# A minibinder for TrpR, one mutation at a time

The target is TrpR, a YerC/YecD protein from the Patescibacteria group, or possibly one domain of it.

Target sequence: MRHSHALDKKKCADLWQAVLSLKTKQECWNFFRDLCTLEEITAMADRWQAVKMINQNKPYRQIAKKIKMSSTTVARVAHWLNNGQGGYRLMLKRLNK

Starting minibinder, 71 residues: SEEEEDNKEIEARYSRAVENQKKKAREKYGDNSSQEEILLYLDEHQAEIDELFEFALEERRAERAAKKAQQ

Co-folded model of the target and the binder:
Amino acid sequence: MRHSHALDKKKCADLWQAVLSLKTKQECWNFFRDLCTLEEITAMADRWQAVKMINQNKPYRQIAKKIKMSSTTVARVAHWLNNGQGGYRLMLKRLNK
Amino acid sequence: SEEEEDNKEIEARYSRAVENQKKKAREKYGDNSSQEEILLYLDEHQAEIDELFEFALEERRAERAAKKAQQ
């Protein structure tokens, strides 16, 4: 099965503008629950917890066990923290982590 | 520490699997591939990256186990 997903920067920018207008955790929850499945939100929340633990230099095998995610997923999250677009690092900095 | 070195090795092996797939993306799209095209390729081939990583990690664990058995 071919899976190709061309990036449409205009649609993404519209989405980011909506995200930037969210004001409270309840507004975030409501918007993303409409936009995503619960499983998608949970996966994103788990990855964010992993980012924080990786930044604290916790053993990756310990992170996988605590969050109940695969060791491969922890390695992938660590890779993007260190070699990605800087989004995780930016957010860690802003939240004083 | 032993845990910090283990983390570094895990990270390095995953990054190597990613680089392998970046090379395939450049072969497919040519040397003028944009960063966005390469990132899309990586998204589409995440399963292959994970499989390469898991194979390499399993192979290393088998080597370490064999070495400990020899003392």
């Amino acid at each position: 099965m071919r899976h190709s997903h061309a990036l449409d920067k205009k649609k993404c920018a519209d989405l980011w503008q909506a995200v930037l207008s969210l004001k409270t955790k309840q507004e975030c929850w409501n918007f993303f629950r409409d936009l995503c499945t619960l499983e998608e939100i949970t996966a994103m929340a788990d990855r964010w917890q992993a980012v924080k633990m990786i930044n604290q230099n916790k053993p990756y095998r310990q992170i996988a066990k605590k969050i109940k995610m695969s060791s491969t997923t922890v390695a992938r999250v660590a890779h993007w923290l260190n070699n990605g677009q800087g989004g995780y690092r930016l957010m860690l900095k802003r939240l004083n982590k | 520490s032993e845990e910090e070195e283990d983390n570094k090795e895990i990270e390095a092996r995953y990054s190597r699997a990613v680089e392998n797939q970046k090379k395939k993306a450049r072969e497919k799209y040519g040397d003028n591939s944009s960063q966005e095209e390469i990132l899309l390729y990586l998204d589409e081939h995440q399963a292959e990256i994970d499989e390469l990583f898991e194979f390499a990690l399993e192979e290393r664990r088998a080597e370490r186990a064999a070495k400990k058995a020899q003392q």

The site is mostly helical. It centers on the target's Thr72, Ala75, Arg76, Ala78, His79, Trp80 and Asn82, with a neighboring patch formed by Pro59, Tyr60 and Arg61. The binder lays two helices across this surface.

All structures and binding effects described here are inferred by computation, not observed in experiments. Each step compares one mutation with the baseline, the best design up to that point.

## Step 1: p.Arg61Thr

Binder Arg61, on helix 2, sits near the target's own Arg61, bringing positive charges together. With threonine here, the design scores about level with the baseline, which stays. Thr61 makes no lasting target contact, while binder Ile10 now touches target Arg61. Simply removing the like charge seems to offer little.

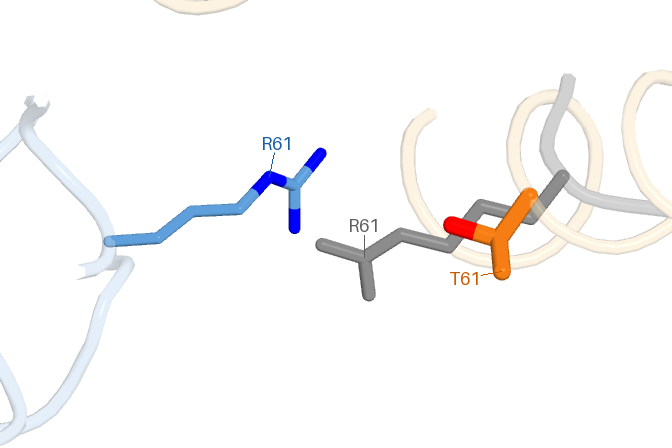
p.Arg61Thr beside target Arg61, with the old side chain in gray, the new one in orange and the target in blue. Dashes in these pictures mark polar contacts in a single prediction; a bond that most other predictions lack is treated as absent in the text.

## Step 2: p.Asn7His

On helix 1, Asn7 hydrogen-bonds to the backbone of target Lys58 and Tyr60 and rests against Pro59 and Tyr60. Histidine is computed to be unfavorable and is dropped.

His7 keeps those contacts and adds target Asn57, while binder Glu11 and Glu37 reach target Ala78 and Arg2, respectively. However, binder Glu3 leaves target Pro59, and binder Asp6 loses its salt bridge to target Arg61. The bulkier ring may displace the start of the helix.

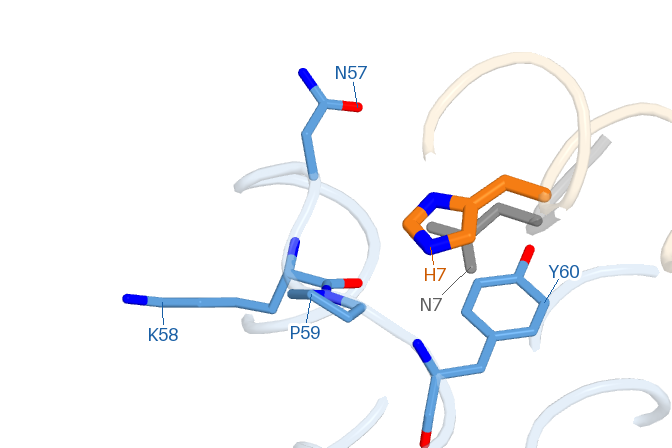
p.Asn7His with target Asn57, Lys58, Pro59 and Tyr60.

## Step 3: p.Phe53Ile

Phe53, on helix 2, lies against target Thr72 and Ala75. The isoleucine variant scores far below the baseline and is set aside. It cannot be placed reliably on the target, so its contacts are unknown. A shorter, branched side chain probably cannot cover these small residues as a flat ring does.

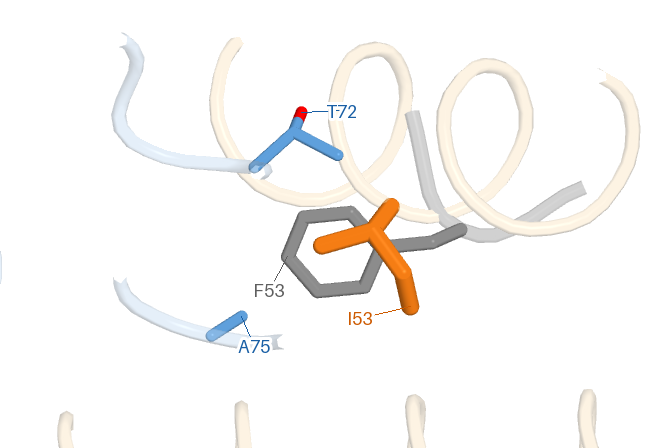
p.Phe53Ile with target Thr72 and Ala75.

## Step 4: p.Glu11Leu

Glu11, on helix 1, touches target Asn82 and hydrogen-bonds to it. The modelled interface improves greatly with leucine, and this design becomes the baseline. Leu11 gives up the hydrogen bond but nestles against target Ala78, His79 and Asn82. This patch likely suits a nonpolar side chain better than a carboxylate, which is costly to shield from water.

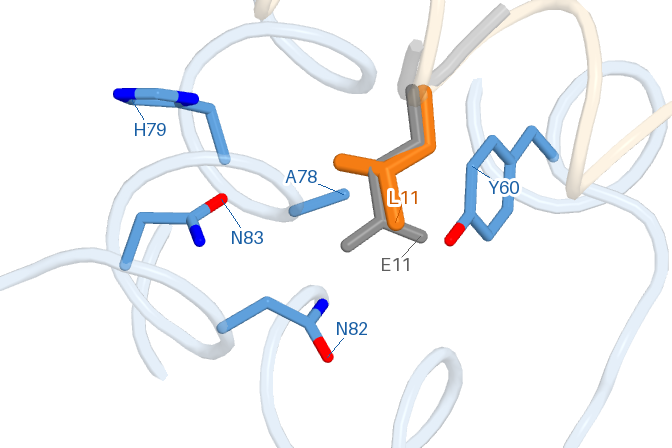
p.Glu11Leu with target Tyr60, Ala78, His79, Asn82 and Asn83.

## Step 5: p.Ser15Thr

One turn along helix 1, Ser15 hydrogen-bonds to target His79. Threonine is computed to be roughly neutral, so serine stays. Thr15 preserves the bond and fits more closely against His79, but its extra methyl group apparently adds little.

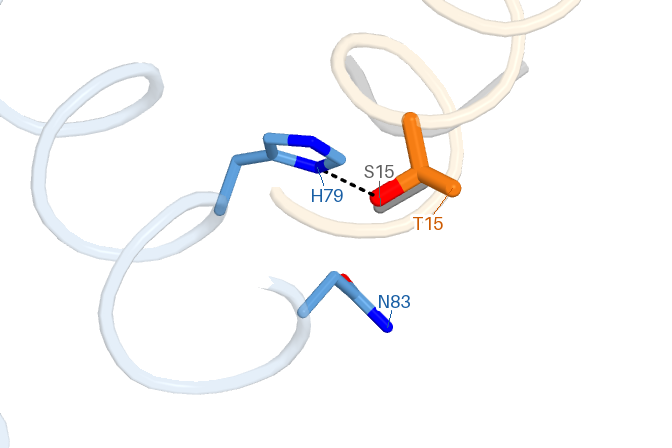
p.Ser15Thr with target His79 and Asn83.

## Step 6: p.Ser33Leu

Ser33 lies in the loop between the binder's helices, without a regular target partner. Leucine leaves the design scoring much as before and is not kept. Leu33 finds no partner either. Binder Tyr29 and Tyr41 now meet target Met1, to no evident benefit.

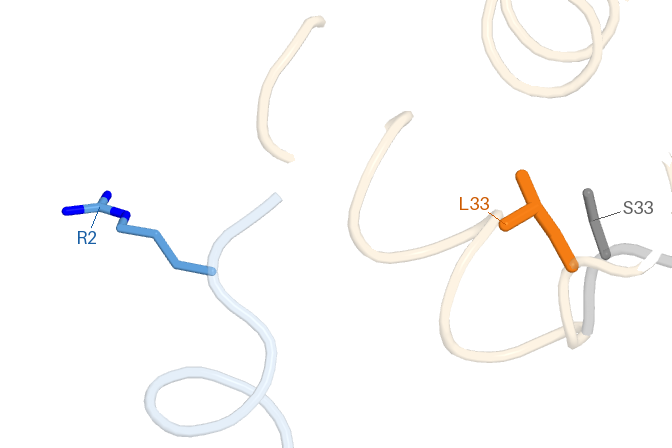
p.Ser33Leu with target Arg2.

## Step 7: p.Asn32Asp

Its loop neighbor Asn32 also lacks a stable target contact. Aspartate is expected neither to help nor to hurt, and the baseline stands. Asp32 stays unengaged, which probably explains why the added charge matters so little.

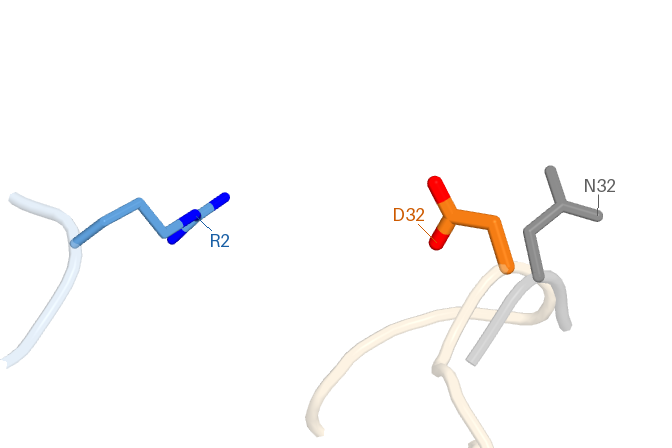
p.Asn32Asp with target Arg2.

## Step 8: p.Glu54Asp

Glu54, on helix 2, both leans on and hydrogen-bonds to target Thr72. Shortening it is expected to reduce affinity, so glutamate remains. Asp54 holds the hydrogen bond but loses the packing, and binder Arg60 and Arg64 come near target Arg61. Both the looser fit and the charge repulsion could contribute.

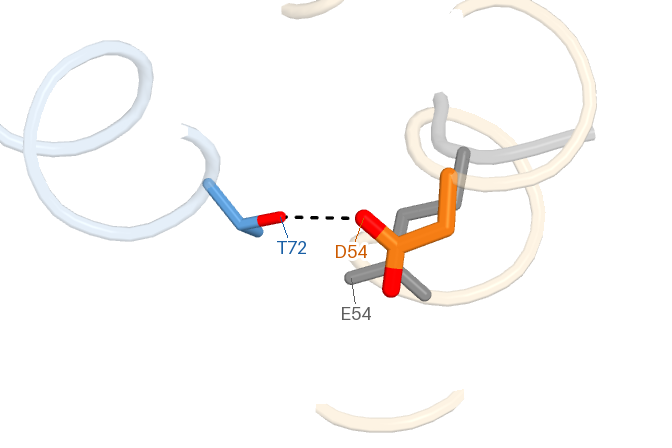
p.Glu54Asp with target Thr72.

## Step 9: p.Leu11Ala

The baseline's Leu11 contacts target Ala78, His79 and Asn82. With alanine, the modelled interface deteriorates sharply, and leucine is retained. Ala11 only grazes target Tyr60. Together with step 4, this suggests that being uncharged is not enough: the position needs nonpolar bulk to reach the target helix.

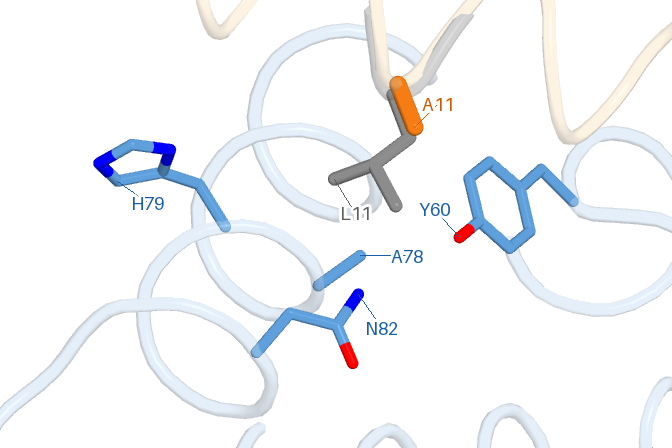
p.Leu11Ala with target Tyr60, Ala78, His79 and Asn82.

## Step 10: p.Ile10Leu

Next door, binder Ile10 sits against target Tyr60 and Ala75. Its isomer leucine scores about the same and is not adopted. Leu10 keeps target Tyr60 and exchanges Ala75 for Arg61, which looks like an even trade.

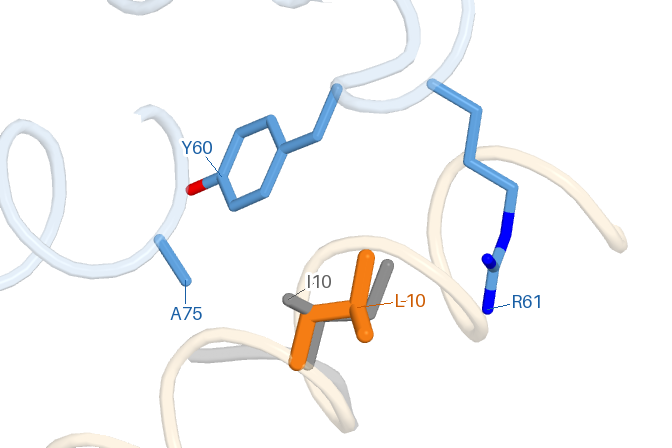
p.Ile10Leu with target Tyr60, Arg61 and Ala75.

## Step 11: p.Arg61Asp

Binder Arg61 still faces the positive charge of target Arg61. Aspartate is expected to enhance affinity, and it joins Leu11 in the baseline. Asp61 forms a salt bridge with that target arginine. Because uncharged threonine makes little difference in step 1, the gain probably comes from creating an attraction, beyond just relieving repulsion.

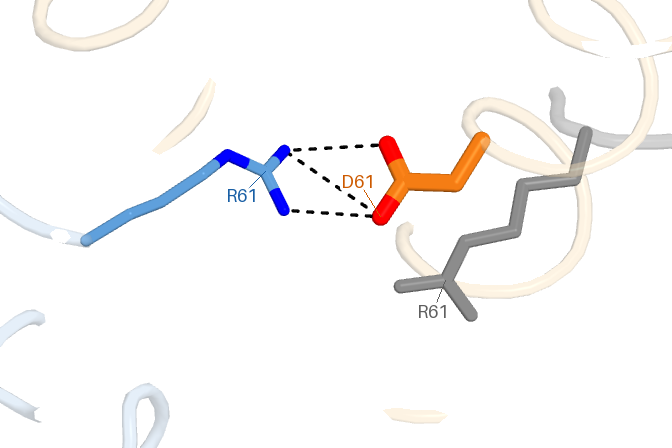
p.Arg61Asp with target Arg61.

## Step 12: p.Arg60Tyr

Binder Arg60, on helix 2, has no consistent contact with the target. Tyrosine is computed to be favorable and is carried forward.

The new ring only brushes target Arg61. Elsewhere, binder Ile10 loses target Ala75, binder Leu11 loses target Asn82, and binder Ser15 loses a hydrogen bond to target Asn83. These contacts do not explain the gain, though less positive charge near target Arg61 might play a part.

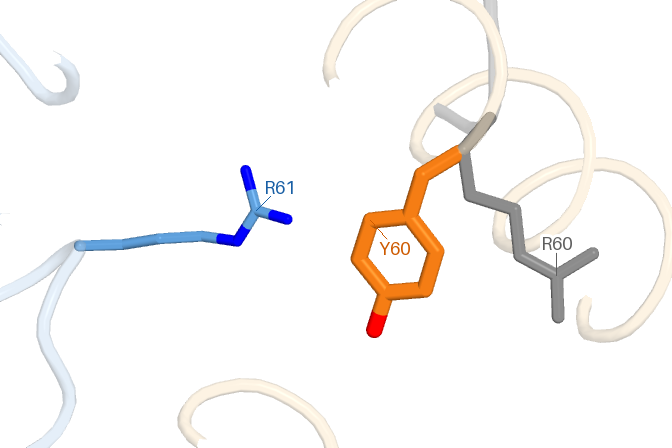
p.Arg60Tyr with target Arg61.

## Step 13: p.Glu44Gln

Glu44, on helix 2, does not steadily engage the target. The modelled interface is essentially unchanged by glutamine, so glutamate stays. Gln44 is just as uninvolved, suggesting that this charge is incidental to the interface.

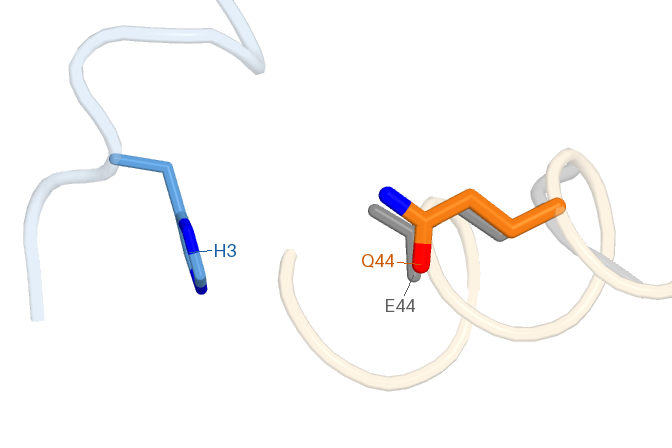
p.Glu44Gln with target His3.

## Step 14: p.Gln35Thr

Early in helix 2, Gln35 hydrogen-bonds to Gln85 in a target loop. The threonine variant scores on a par with the baseline and does not replace it. Thr35 loses the bond and gains nothing in return. Water may readily substitute for such a peripheral polar contact.

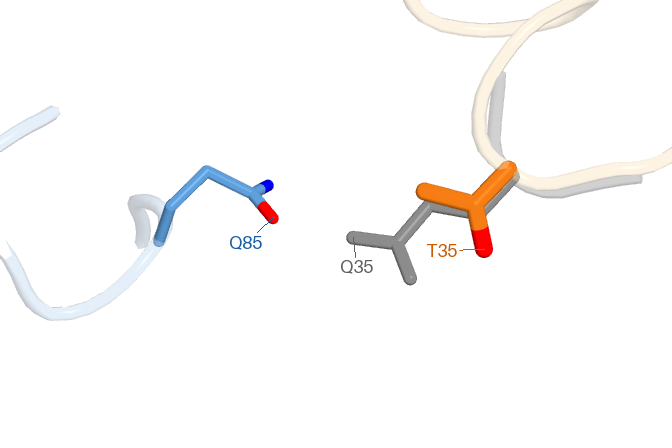
p.Gln35Thr with target Gln85.

## Step 15: p.Tyr14Asn

Tyr14, on helix 1, spreads across target Ala75, Arg76 and His79. Asparagine is expected to hurt badly and is rejected. Asn14 reaches only Ala75. A small polar amide probably cannot replace the broad surface that the ring offers the target's arginine and histidine.

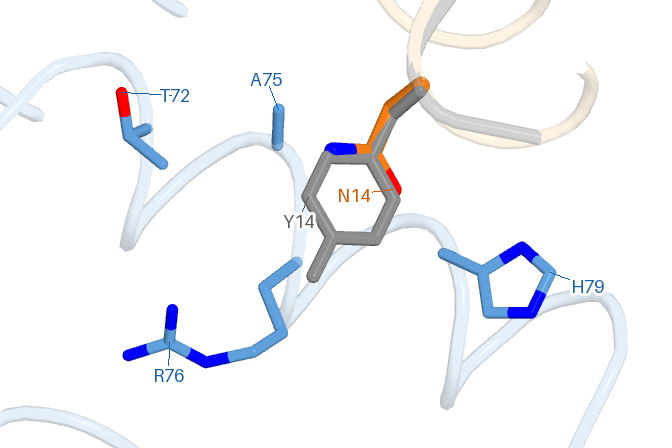
p.Tyr14Asn with target Thr72, Ala75, Arg76 and His79.

## Step 16: p.Leu40Ala

Leu40, on helix 2, touches target His5 in the starting design but has no persistent partner in the baseline. Alanine is computed to make little difference, and leucine stays. Ala40 is likewise unengaged, so bulk here appears dispensable.

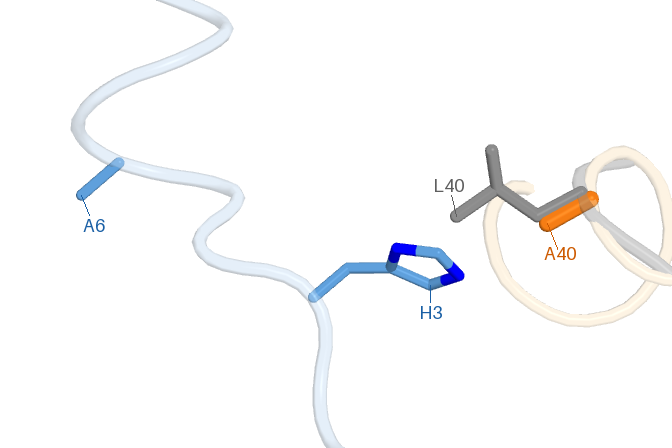
p.Leu40Ala with target His3 and Ala6.

## The design with p.Glu11Leu, p.Arg60Tyr and p.Arg61Asp

The best design in the series carries these three mutations. It scores far above the start, and its interface is predicted with confidence.

Final sequence: SEEEEDNKEILARYSRAVENQKKKAREKYGDNSSQEEILLYLDEHQAEIDELFEFALEEYDAERAAKKAQQ

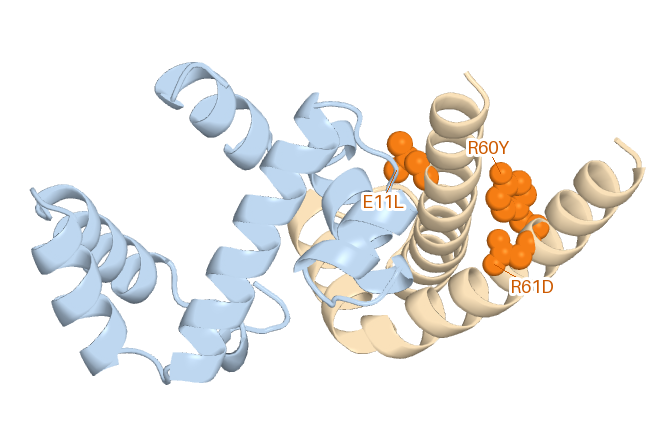
The whole final complex, with the target in pale blue, the binder in pale orange and binder Leu11, Tyr60 and Asp61 as orange spheres.

## What this target wants from a binder

Above all, the predictions favor large aromatic or nonpolar side chains against the target helix from Thr72 to His79. Binder Leu11, Tyr14 and Phe53 supply them, and the smaller replacement tried at each carries a heavy computed cost. Leucine is also strongly preferred to glutamate at binder position 11. Position 10 accepts isoleucine or leucine, and position 15 serine or threonine.

Around that core, the predictions favor polar side chains of a particular size: binder Asn7 rather than histidine against the backbone of target Lys58 and Tyr60, and binder Glu54 rather than aspartate against target Thr72.

Near target Arg61, which already pairs with binder Asp6, they favor aspartate at binder position 61 and, for less clear reasons, tyrosine at 60. The mutations tried at binder positions 32, 33, 35, 40 and 44 have little predicted effect. The things to avoid, on these predictions, are shrinking the core side chains and facing target Arg61 with an arginine where an acid could pair with it.